# An antibody Fv against a Trm112 family protein

On its target, a Trm112 family protein from Gammaproteobacteria, the Fv covers a surface that runs from a leucine-rich loop, across short strands and a turn of small residues, to a helical stretch bearing acidic side chains. All structures and binding effects described here are computed from modelled interfaces, not measured.

Target sequence: MTGLSVDESFLSLLRCPRTGGELRPAGADELAGFNEGVAKETLSNAAGQKLTQAMEGALVSECGGWLYPVHEGIPVLLVEEAVALADTCA

Starting Fv: VH: EVQLVQSGAEVKKPGASVKVSCKASGYTFTKYLIHWVRQAPGQGLEWIGYINPKFGLTTYRRKFQGRVTMTADTSTSTVYMELSSLRSEDTAVYYCARAVDKSSAFGYWGQGTLVTVSS VL: DVQVTQSPSSLSASVGDRVTITCRSSQSLPNIDISNLLSWYLHKPGKAPQLLIYEASTRASGVPDRFSGSGSGTDFTLTISSLQPEDFATYYCQQDYLGTLTFGQGTKVEIK

Modelled complex:
């Protein structure tokens, strides 16, 4: 396999599993900030587990409150894997 | 005032390496990435990669993977970019840059360092 | 790899003209808004690039009102409403996709 690919129809279904709203990608500087939180063990997912693996990318809910890791080009869009960022989605 | 001050121009032969420095001041050095961007004569801007100075963590554009190394010295607030196995195509002005806050938008730039690779 | 294509590659204009430059990303994610990661720069020979617009439409500090940005999805536009002598330069858009940054090839704006 020369690389990972994701079907375009699969990508068109990407929604925040907690809010149903749109997702935006984090840029390099924002992602680096999240990964500082991973290194400090200050980021936890909704299941209460601390993130220990630096993320290769991240999707953020449009309301700003939820983060979903991207690994090997694949977003982890699961309610229990969501990381709370801010109380902006109420 | 945020300032990024780079080392002076370099002339190198093909196959050599060059190490360009970027000294940061006017902000908390470890709170922001330092990106590197170059422009070859007659060409556009080309992003090379970045370093997170707090942890020494780097990301490089694939084209440069294996030839570029970025390091940071927090005691002097200085980052370094070393490019090895130089070719004539590496002749360019090299810039360090910092984003505005946590955005990906480069509001602060070094003055540029001309690296010339010629026989 | 994400590719970012600007149009036109160059243009000639007079002081006072309205100038429009477009930027198109090869990456298309209709359900994901990427405008927050689209920036525009001005670059003159011998000087460092200058940030003009970020987040597709937000003017950077100190940038005159004649510069504006717009667009969404994969298509973005920089507009200079009334070109001034200091605006003759090369303009670049920049996209950040999952931590990898790409500049457009540039648009040279020259005096007619």
């Amino acid at each position: 396999m020369t690389g990972l690919s994701v079907d375009e129809s699969f990508l068109s279904l990407l929604r925040c599993p907690r809010t149903g709203g749109e997702l935006r990608p984090a840029g390099a500087d924002e992602l680096a900030g999240f990964n500082e939180g991973v290194a400090k063990e200050t980021l936890s997912n909704a299941a209460g587990q601390k993130l220990t693996q630096a993320m290769e990318g991240a999707l953020v809910s449009e309301c700003g409150g939820w983060l979903y890791p991207v690994h090997e080009g694949i977003p982890v869009l699961l309610v229990e894997e969501a990381v709370a960022l801010a109380d902006t989605c109420a | 005032e945020v300032q990024l001050v780079q080392s002076g121009a370099e002339v190198k032969k093909p196959g050599a390496s060059v190490k360009v420095s970027c000294k940061a001041s006017g902000y908390t050095f470890t709170k922001y990435l330092i990106h590197w961007v170059r422009q070859a004569p007659g060409q556009g801007l080309e992003w090379i990669g970045y370093i997170n100075p707090k942890f020494g963590l780097t990301t490089y554009r694939r084209k440069f993977q294996g030839r570029v190394t970025m390091t940071a010295d927090t005691s002097t607030s200085t980052v370094y970019m070393e490019l090895s196995s130089l070719r004539s195509e590496d002749t360019a002005v090299y810039y360090c840059a910092r984003a505005v806050d946590k955005s990906s938008a480069f509001g602060y730039w070094g003055q540029g360092t001309l690296v010339t690779v010629s026989s | 790899d994400v590719q970012v294509t600007q149009s036109p590659s160059s243009l000639s204009a007079s002081v006072g003209d309205r100038v429009t430059i477009t930027c198109r990303s090869s990456q298309s994610l209709p359900n994901i808004d990427i405008s927050n990661l689209l920036s525009w720069y001005l670059h003159k020979p011998g000087k460092a690039p200058q940030l003009l617009i970020y987040e597709a439409s937000t003017r950077a500090s100190g940038v005159p009102d004649r510069f504006s940005g717009s667009g969404s999805g994969t298509d973005f536009t920089l507009t200079i409403s009334s070109l001034q002598p200091e605006d003759f330069a090369t303009y670049y858009c920049q996209q950040d996709y999952l931590g990898t940054l790409t500049f457009g090839q540039g648009t040279k704006v020259e005096i007619k």

Numbering is sequential along each chain. Heavy- and light-chain residues carry the prefixes H: and L:, and target residues have none. Each variant is built on and compared with the template, the best design so far.

In the starting model, L:Ile32 lies against Leu14, Pro25 and Leu59, L:Leu37 covers Pro25 and Gly27, and L:Asp96 hydrogen-bonds to the Ala28 backbone. The heavy chain faces the helical stretch, with H:Leu33 and H:Tyr50 at Ala28 and H:Phe55 at Glu36.

## The light chain at the loop and turn

The L:I32V/L:G99N variant is predicted to bind the target far worse. It cannot be placed reliably, so its contacts are unknown. Valine may fall short of the nonpolar patch that isoleucine reaches, while asparagine adds bulk where L:Gly99 grazes Ala26 and Ala28. Either could be responsible.

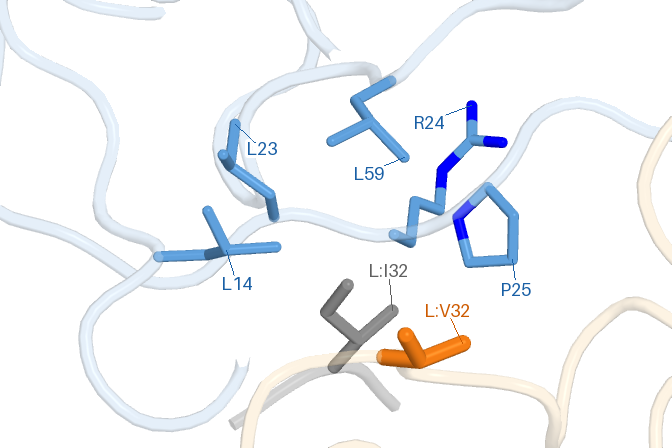
L:I32V, overlaid on the template's pose, with the old side chain gray, the new one orange and target residues, including Leu14, Pro25 and Leu59, blue. In every panel, a dashed line is a polar contact in that particular model; the discussion ignores those that don't recur across predictions.

For the L:L37Y variant, the modelled interface binds far better. Tyrosine keeps leucine's packing against Pro25 and Gly27 and adds hydrogen bonds to the backbone of both. A ring with a hydroxyl plausibly suits a turn whose main chain is accessible. Elsewhere, H:Tyr50 gains Ala32 and L:Leu98 gains Pro25, while H:Leu33 and H:His35 release Asp29 and H:Ser104 loses its hydrogen bond to Ala28. This variant becomes the template.

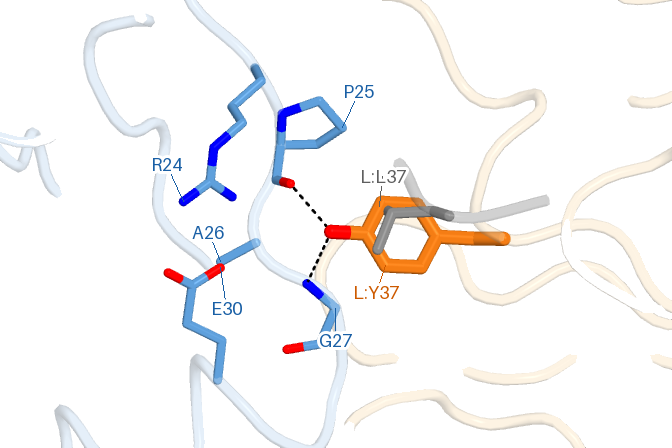
L:L37Y beside Pro25, Ala26 and Gly27.

The predicted effect of L:G99K on binding is strongly detrimental. Glycine sits at the edge of contact with Ala26, Gly27, Ala28 and Leu31, and with lysine no dependable pose emerges. The loss belongs to this edit alone, and suggests that there is little room here for a side chain.

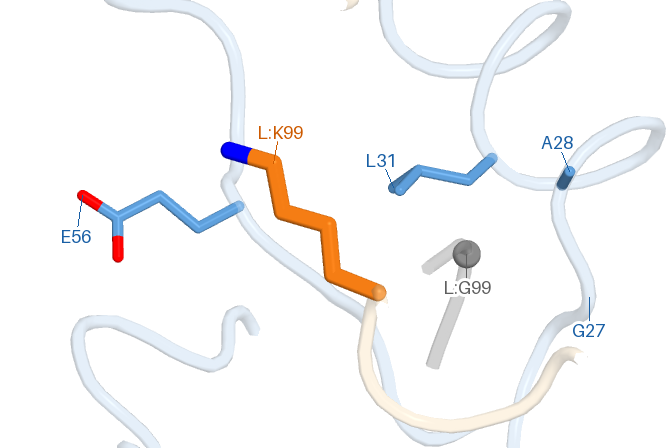
L:G99K, overlaid on the template's pose, near Gly27, Ala28, Leu31 and Glu56.

If the binder undergoes L:N31W/L:D96W, its complex is expected to form far less readily. In the template, L:Asn31 skims Leu11, Ser12 and Leu14, while L:Asp96 rests on Gly27 and bonds to the Ala28 backbone. The variant has no trustworthy placement, perhaps because the indoles crowd these sites or because that bond is forfeited.

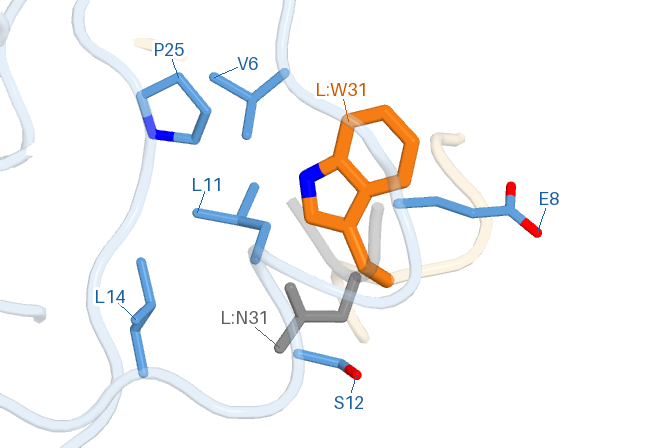
L:N31W among Leu11, Ser12, Leu14 and Pro25.

## The helical stretch and the neighbouring light-chain sites

H:F55Y/L:G99N, compared with the template, is predicted to reduce affinity greatly. H:Phe55 lies against Glu36 and Lys40, but the variant's geometry is too uncertain to show what an added hydroxyl does. The earlier lysine result casts suspicion on replacing L:Gly99, without clearing the tyrosine.

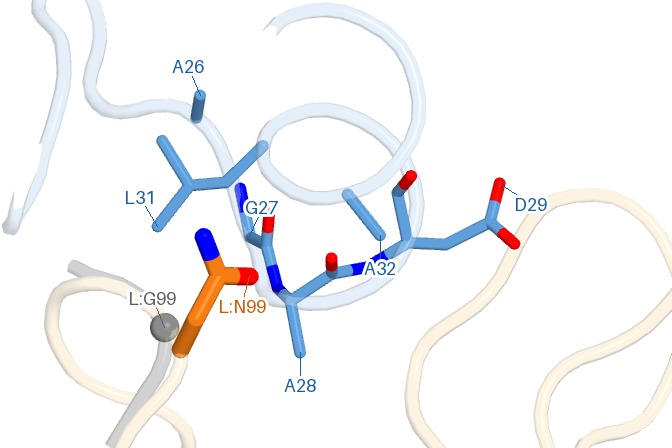
L:G99N, overlaid on the template's pose, near Ala26, Gly27, Ala28 and Leu31.

The H:N52Y/L:L29V variant is computed to bind far worse. Tyrosine introduces a large ring where H:Asn52 just reaches Ala32 and Glu36, and valine shortens a leucine nestled against Leu14, Leu59 and Pro75. Crowding and lost nonpolar contact are both plausible, and no reliable structure distinguishes them.

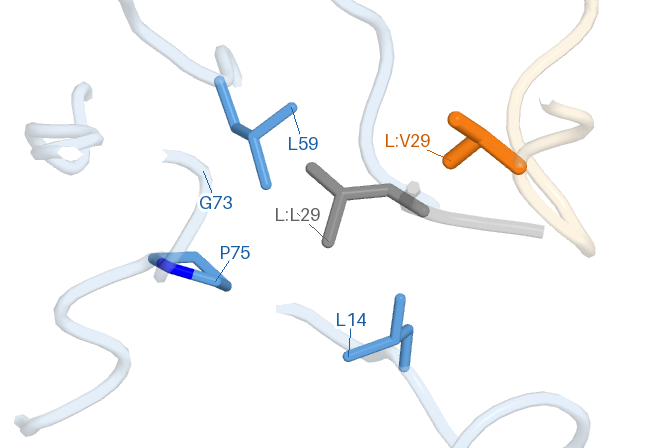
L:L29V, overlaid on the template's pose, facing Leu14, Leu59 and Pro75.

For the H:L33A/L:N31D variant, the interface is predicted to be far weaker, and its arrangement is unresolved. Alanine probably gives up the cover that H:Leu33 provides for Ala28 and Ala32, while aspartate would bring a charge near Leu11 and Leu14.

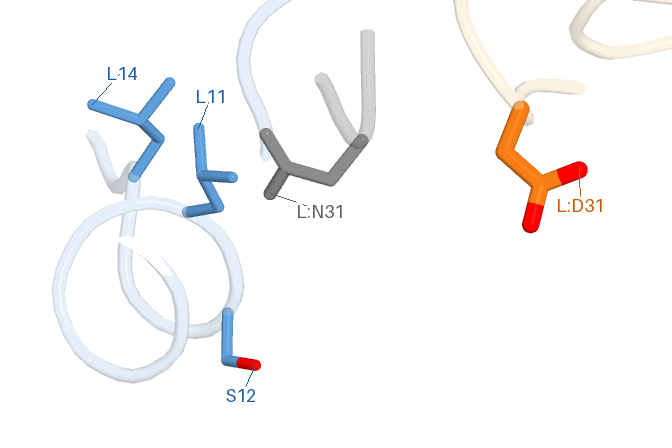
L:N31D, overlaid on the template's pose, beside Leu11, Ser12 and Leu14.

The computed effect of H:N52K/H:S104L on binding is severely detrimental. Both original residues make only glancing contact, H:Asn52 with Ala32 and Glu36 and H:Ser104 with Ala28. Lysine could in principle pair with Glu36, yet no credible complex results. The contacts do not explain the loss.

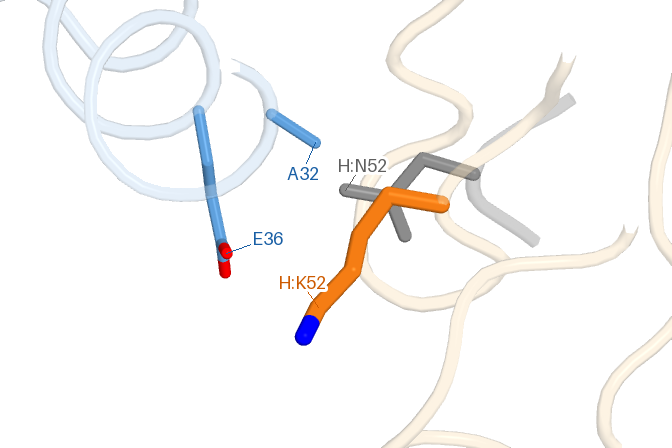
H:N52K near Ala32 and Glu36.

With H:N52D/H:F55A, the complex is expected to form more readily. Aspartate packs against Glu36 despite their shared negative charge, and alanine trades phenylalanine's contact with Glu36 and Lys40 for a faint touch on Glu36. These contacts do not account for the gain, and neither edit can be credited alone. Both pass into the template.

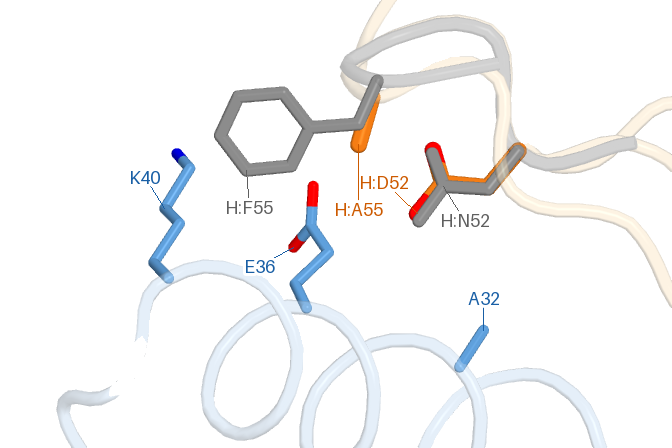
H:N52D/H:F55A facing Ala32, Glu36 and Lys40.

## The turn and its flanks

L:Y37T/L:G99W is predicted to lower affinity far below the template's. L:Tyr37 covers Pro25 and Gly27 and bonds to the Pro25 backbone, whereas threonine holds no consistent contact. Tryptophan packs widely, including on Leu4, Val6, Leu59 and Val70, and bonds to the backbones of Ala26 and Ala58, but the Fv now sits differently. Extensive contact at one residue need not mean a better interface overall.

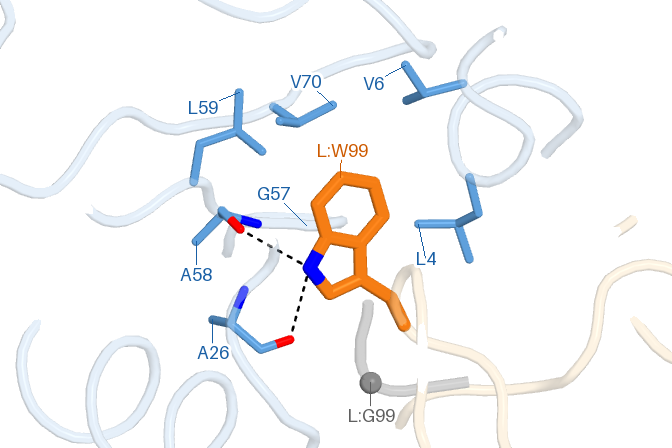
L:G99W among Leu4, Val6, Ala26, Ala58, Leu59 and Val70.

The H:L33H/H:K54N variant is predicted to bind far worse. Histidine leans on Asp29 where leucine covers Ala28 and Ala32. Asparagine removes lysine's positive charge from the vicinity of Lys40, but also loses its packing against Glu36. New hydrogen bonds from H:Tyr50 to the Ala28 backbone and from L:Asn31 to the Leu14 backbone apparently do not compensate.

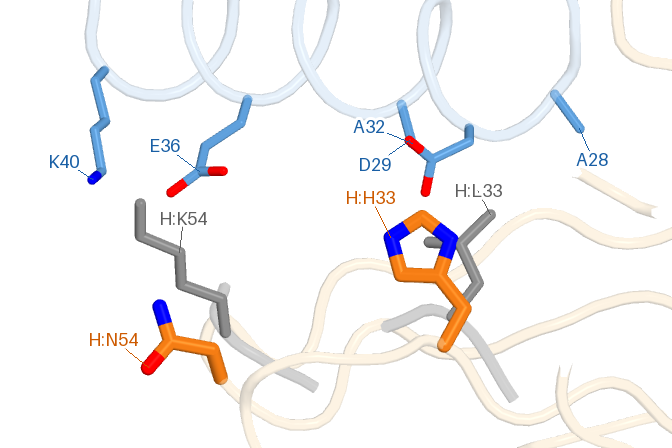
H:L33H/H:K54N along Ala28, Asp29, Ala32, Glu36 and Lys40.

For the H:L33D/L:P30Y variant, computed binding is far poorer, with no well-defined pose. Aspartate would set a charge against Ala28 and Ala32, near the acidic Asp29. Tyrosine replaces a proline that contacts Leu11 and Leu14 and may help to shape CDR-L1.

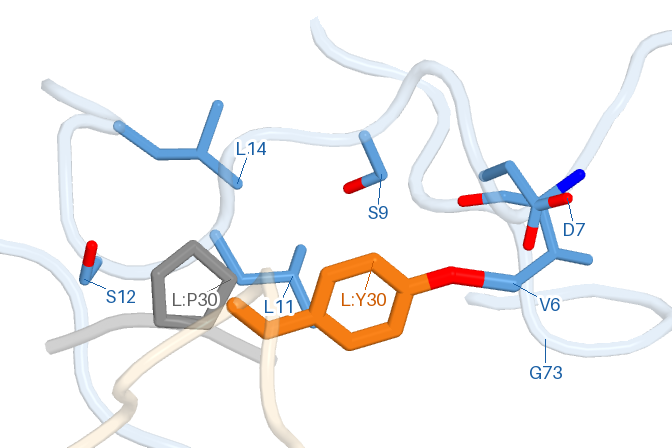
L:P30Y near Val6, Leu11, Ser12 and Leu14.

The modelled effect of L:L98E/L:G99H on binding is strongly unfavorable. Glutamate puts a charge where leucine rests on Pro25, and histidine adds a ring beside the turn. Either could disturb CDR-L3, although the complex is too uncertain to show how.

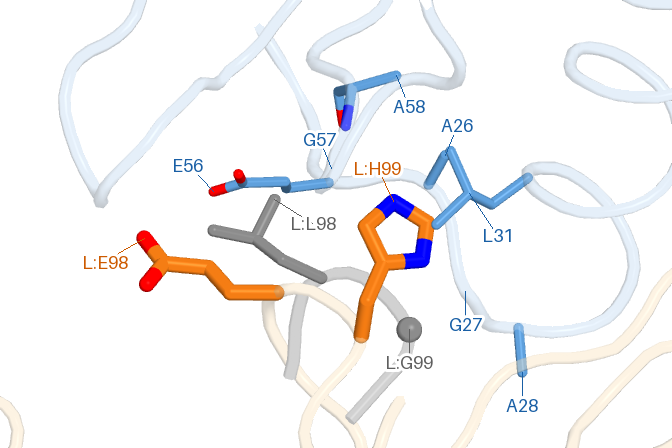
L:L98E/L:G99H, overlaid on the template's pose, near Ala26, Gly27, Glu56 and Gly57.

## The two ends of the interface

If the binder undergoes H:D52N/L:P30R, its complex is predicted to form far less readily, and no convincing pose is found. Asparagine should relieve the charge repulsion between H:Asp52 and Glu36. The likelier cost is therefore arginine, which is flexible and charged where proline lies against Leu11 and Leu14.

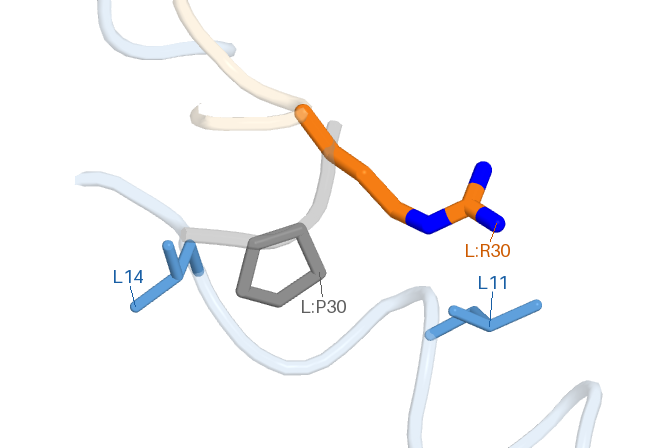
L:P30R, overlaid on the template's pose, beside Leu11 and Leu14.

H:D52N/H:K54R, compared with the template, is predicted to enhance affinity. Asparagine replaces the like-charge contact with a hydrogen bond to Glu36, and arginine forms a salt bridge with the same glutamate, against which lysine only packs. Better complementarity to this carboxylate is the probable reason, though the edits are not separated. L:Asn31 also gains contact with Leu13 and a bond to the Leu14 backbone, while L:Pro30 leaves Leu11. Both edits are kept, and the result further implicates L:P30R in the preceding variant.

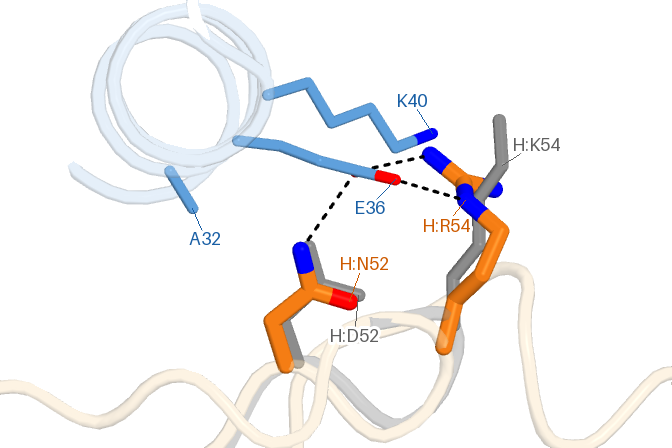
H:D52N/H:K54R facing Ala32, Glu36 and Lys40.

## The interface as a whole

This last variant is the best overall. It differs from the start by H:K54R/H:F55A/L:L37Y, has a confidently modelled interface, and is predicted to bind far better than the starting Fv.

Final Fv: VH: EVQLVQSGAEVKKPGASVKVSCKASGYTFTKYLIHWVRQAPGQGLEWIGYINPRAGLTTYRRKFQGRVTMTADTSTSTVYMELSSLRSEDTAVYYCARAVDKSSAFGYWGQGTLVTVSS VL: DVQVTQSPSSLSASVGDRVTITCRSSQSLPNIDISNYLSWYLHKPGKAPQLLIYEASTRASGVPDRFSGSGSGTDFTLTISSLQPEDFATYYCQQDYLGTLTFGQGTKVEIK

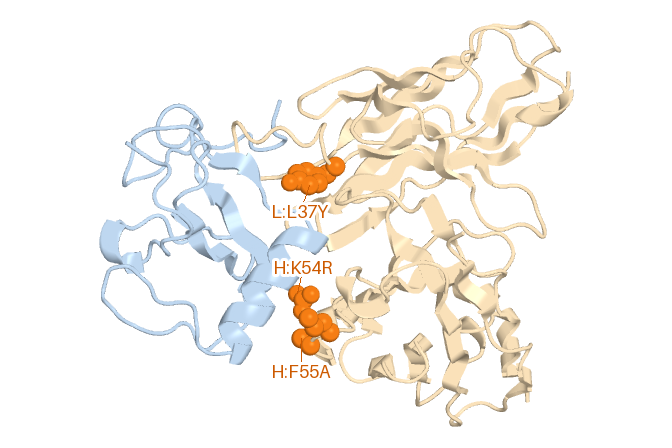
The final complex, with the target pale blue, the binder pale orange and the side chains that differ from the start as orange spheres.

The predictions favor a binder that both covers the Pro25 to Ala28 segment and hydrogen-bonds to its backbone. L:Tyr37 is the best-supported choice, accompanied by L:Asp96 at Ala28 and the nonpolar L:Leu98 on Pro25 and Val70. Around Leu14, they favor the nonpolar L:Leu29, L:Pro30 and L:Ile32, with the neutral L:Asn31 bonding to the backbone. On the helical stretch, H:Leu33 and H:Tyr50 cover Ala28 and Ala32. Glu36 is met by a neutral hydrogen-bond donor, H:Asn52, and a cation, H:Arg54, with the small H:Ala55 and the nonpolar H:Leu57 packed alongside.

The predictions disfavor replacing L:Gly99, since every variant that does so fares far worse, although only lysine is tested alone. They also argue against shortening the nonpolar contacts at Leu14, Pro25 and Ala28, putting charges in their place, or adding bulk at glancing contacts such as H:Ser104. These last cautions rest on paired edits and are less certain for any single position.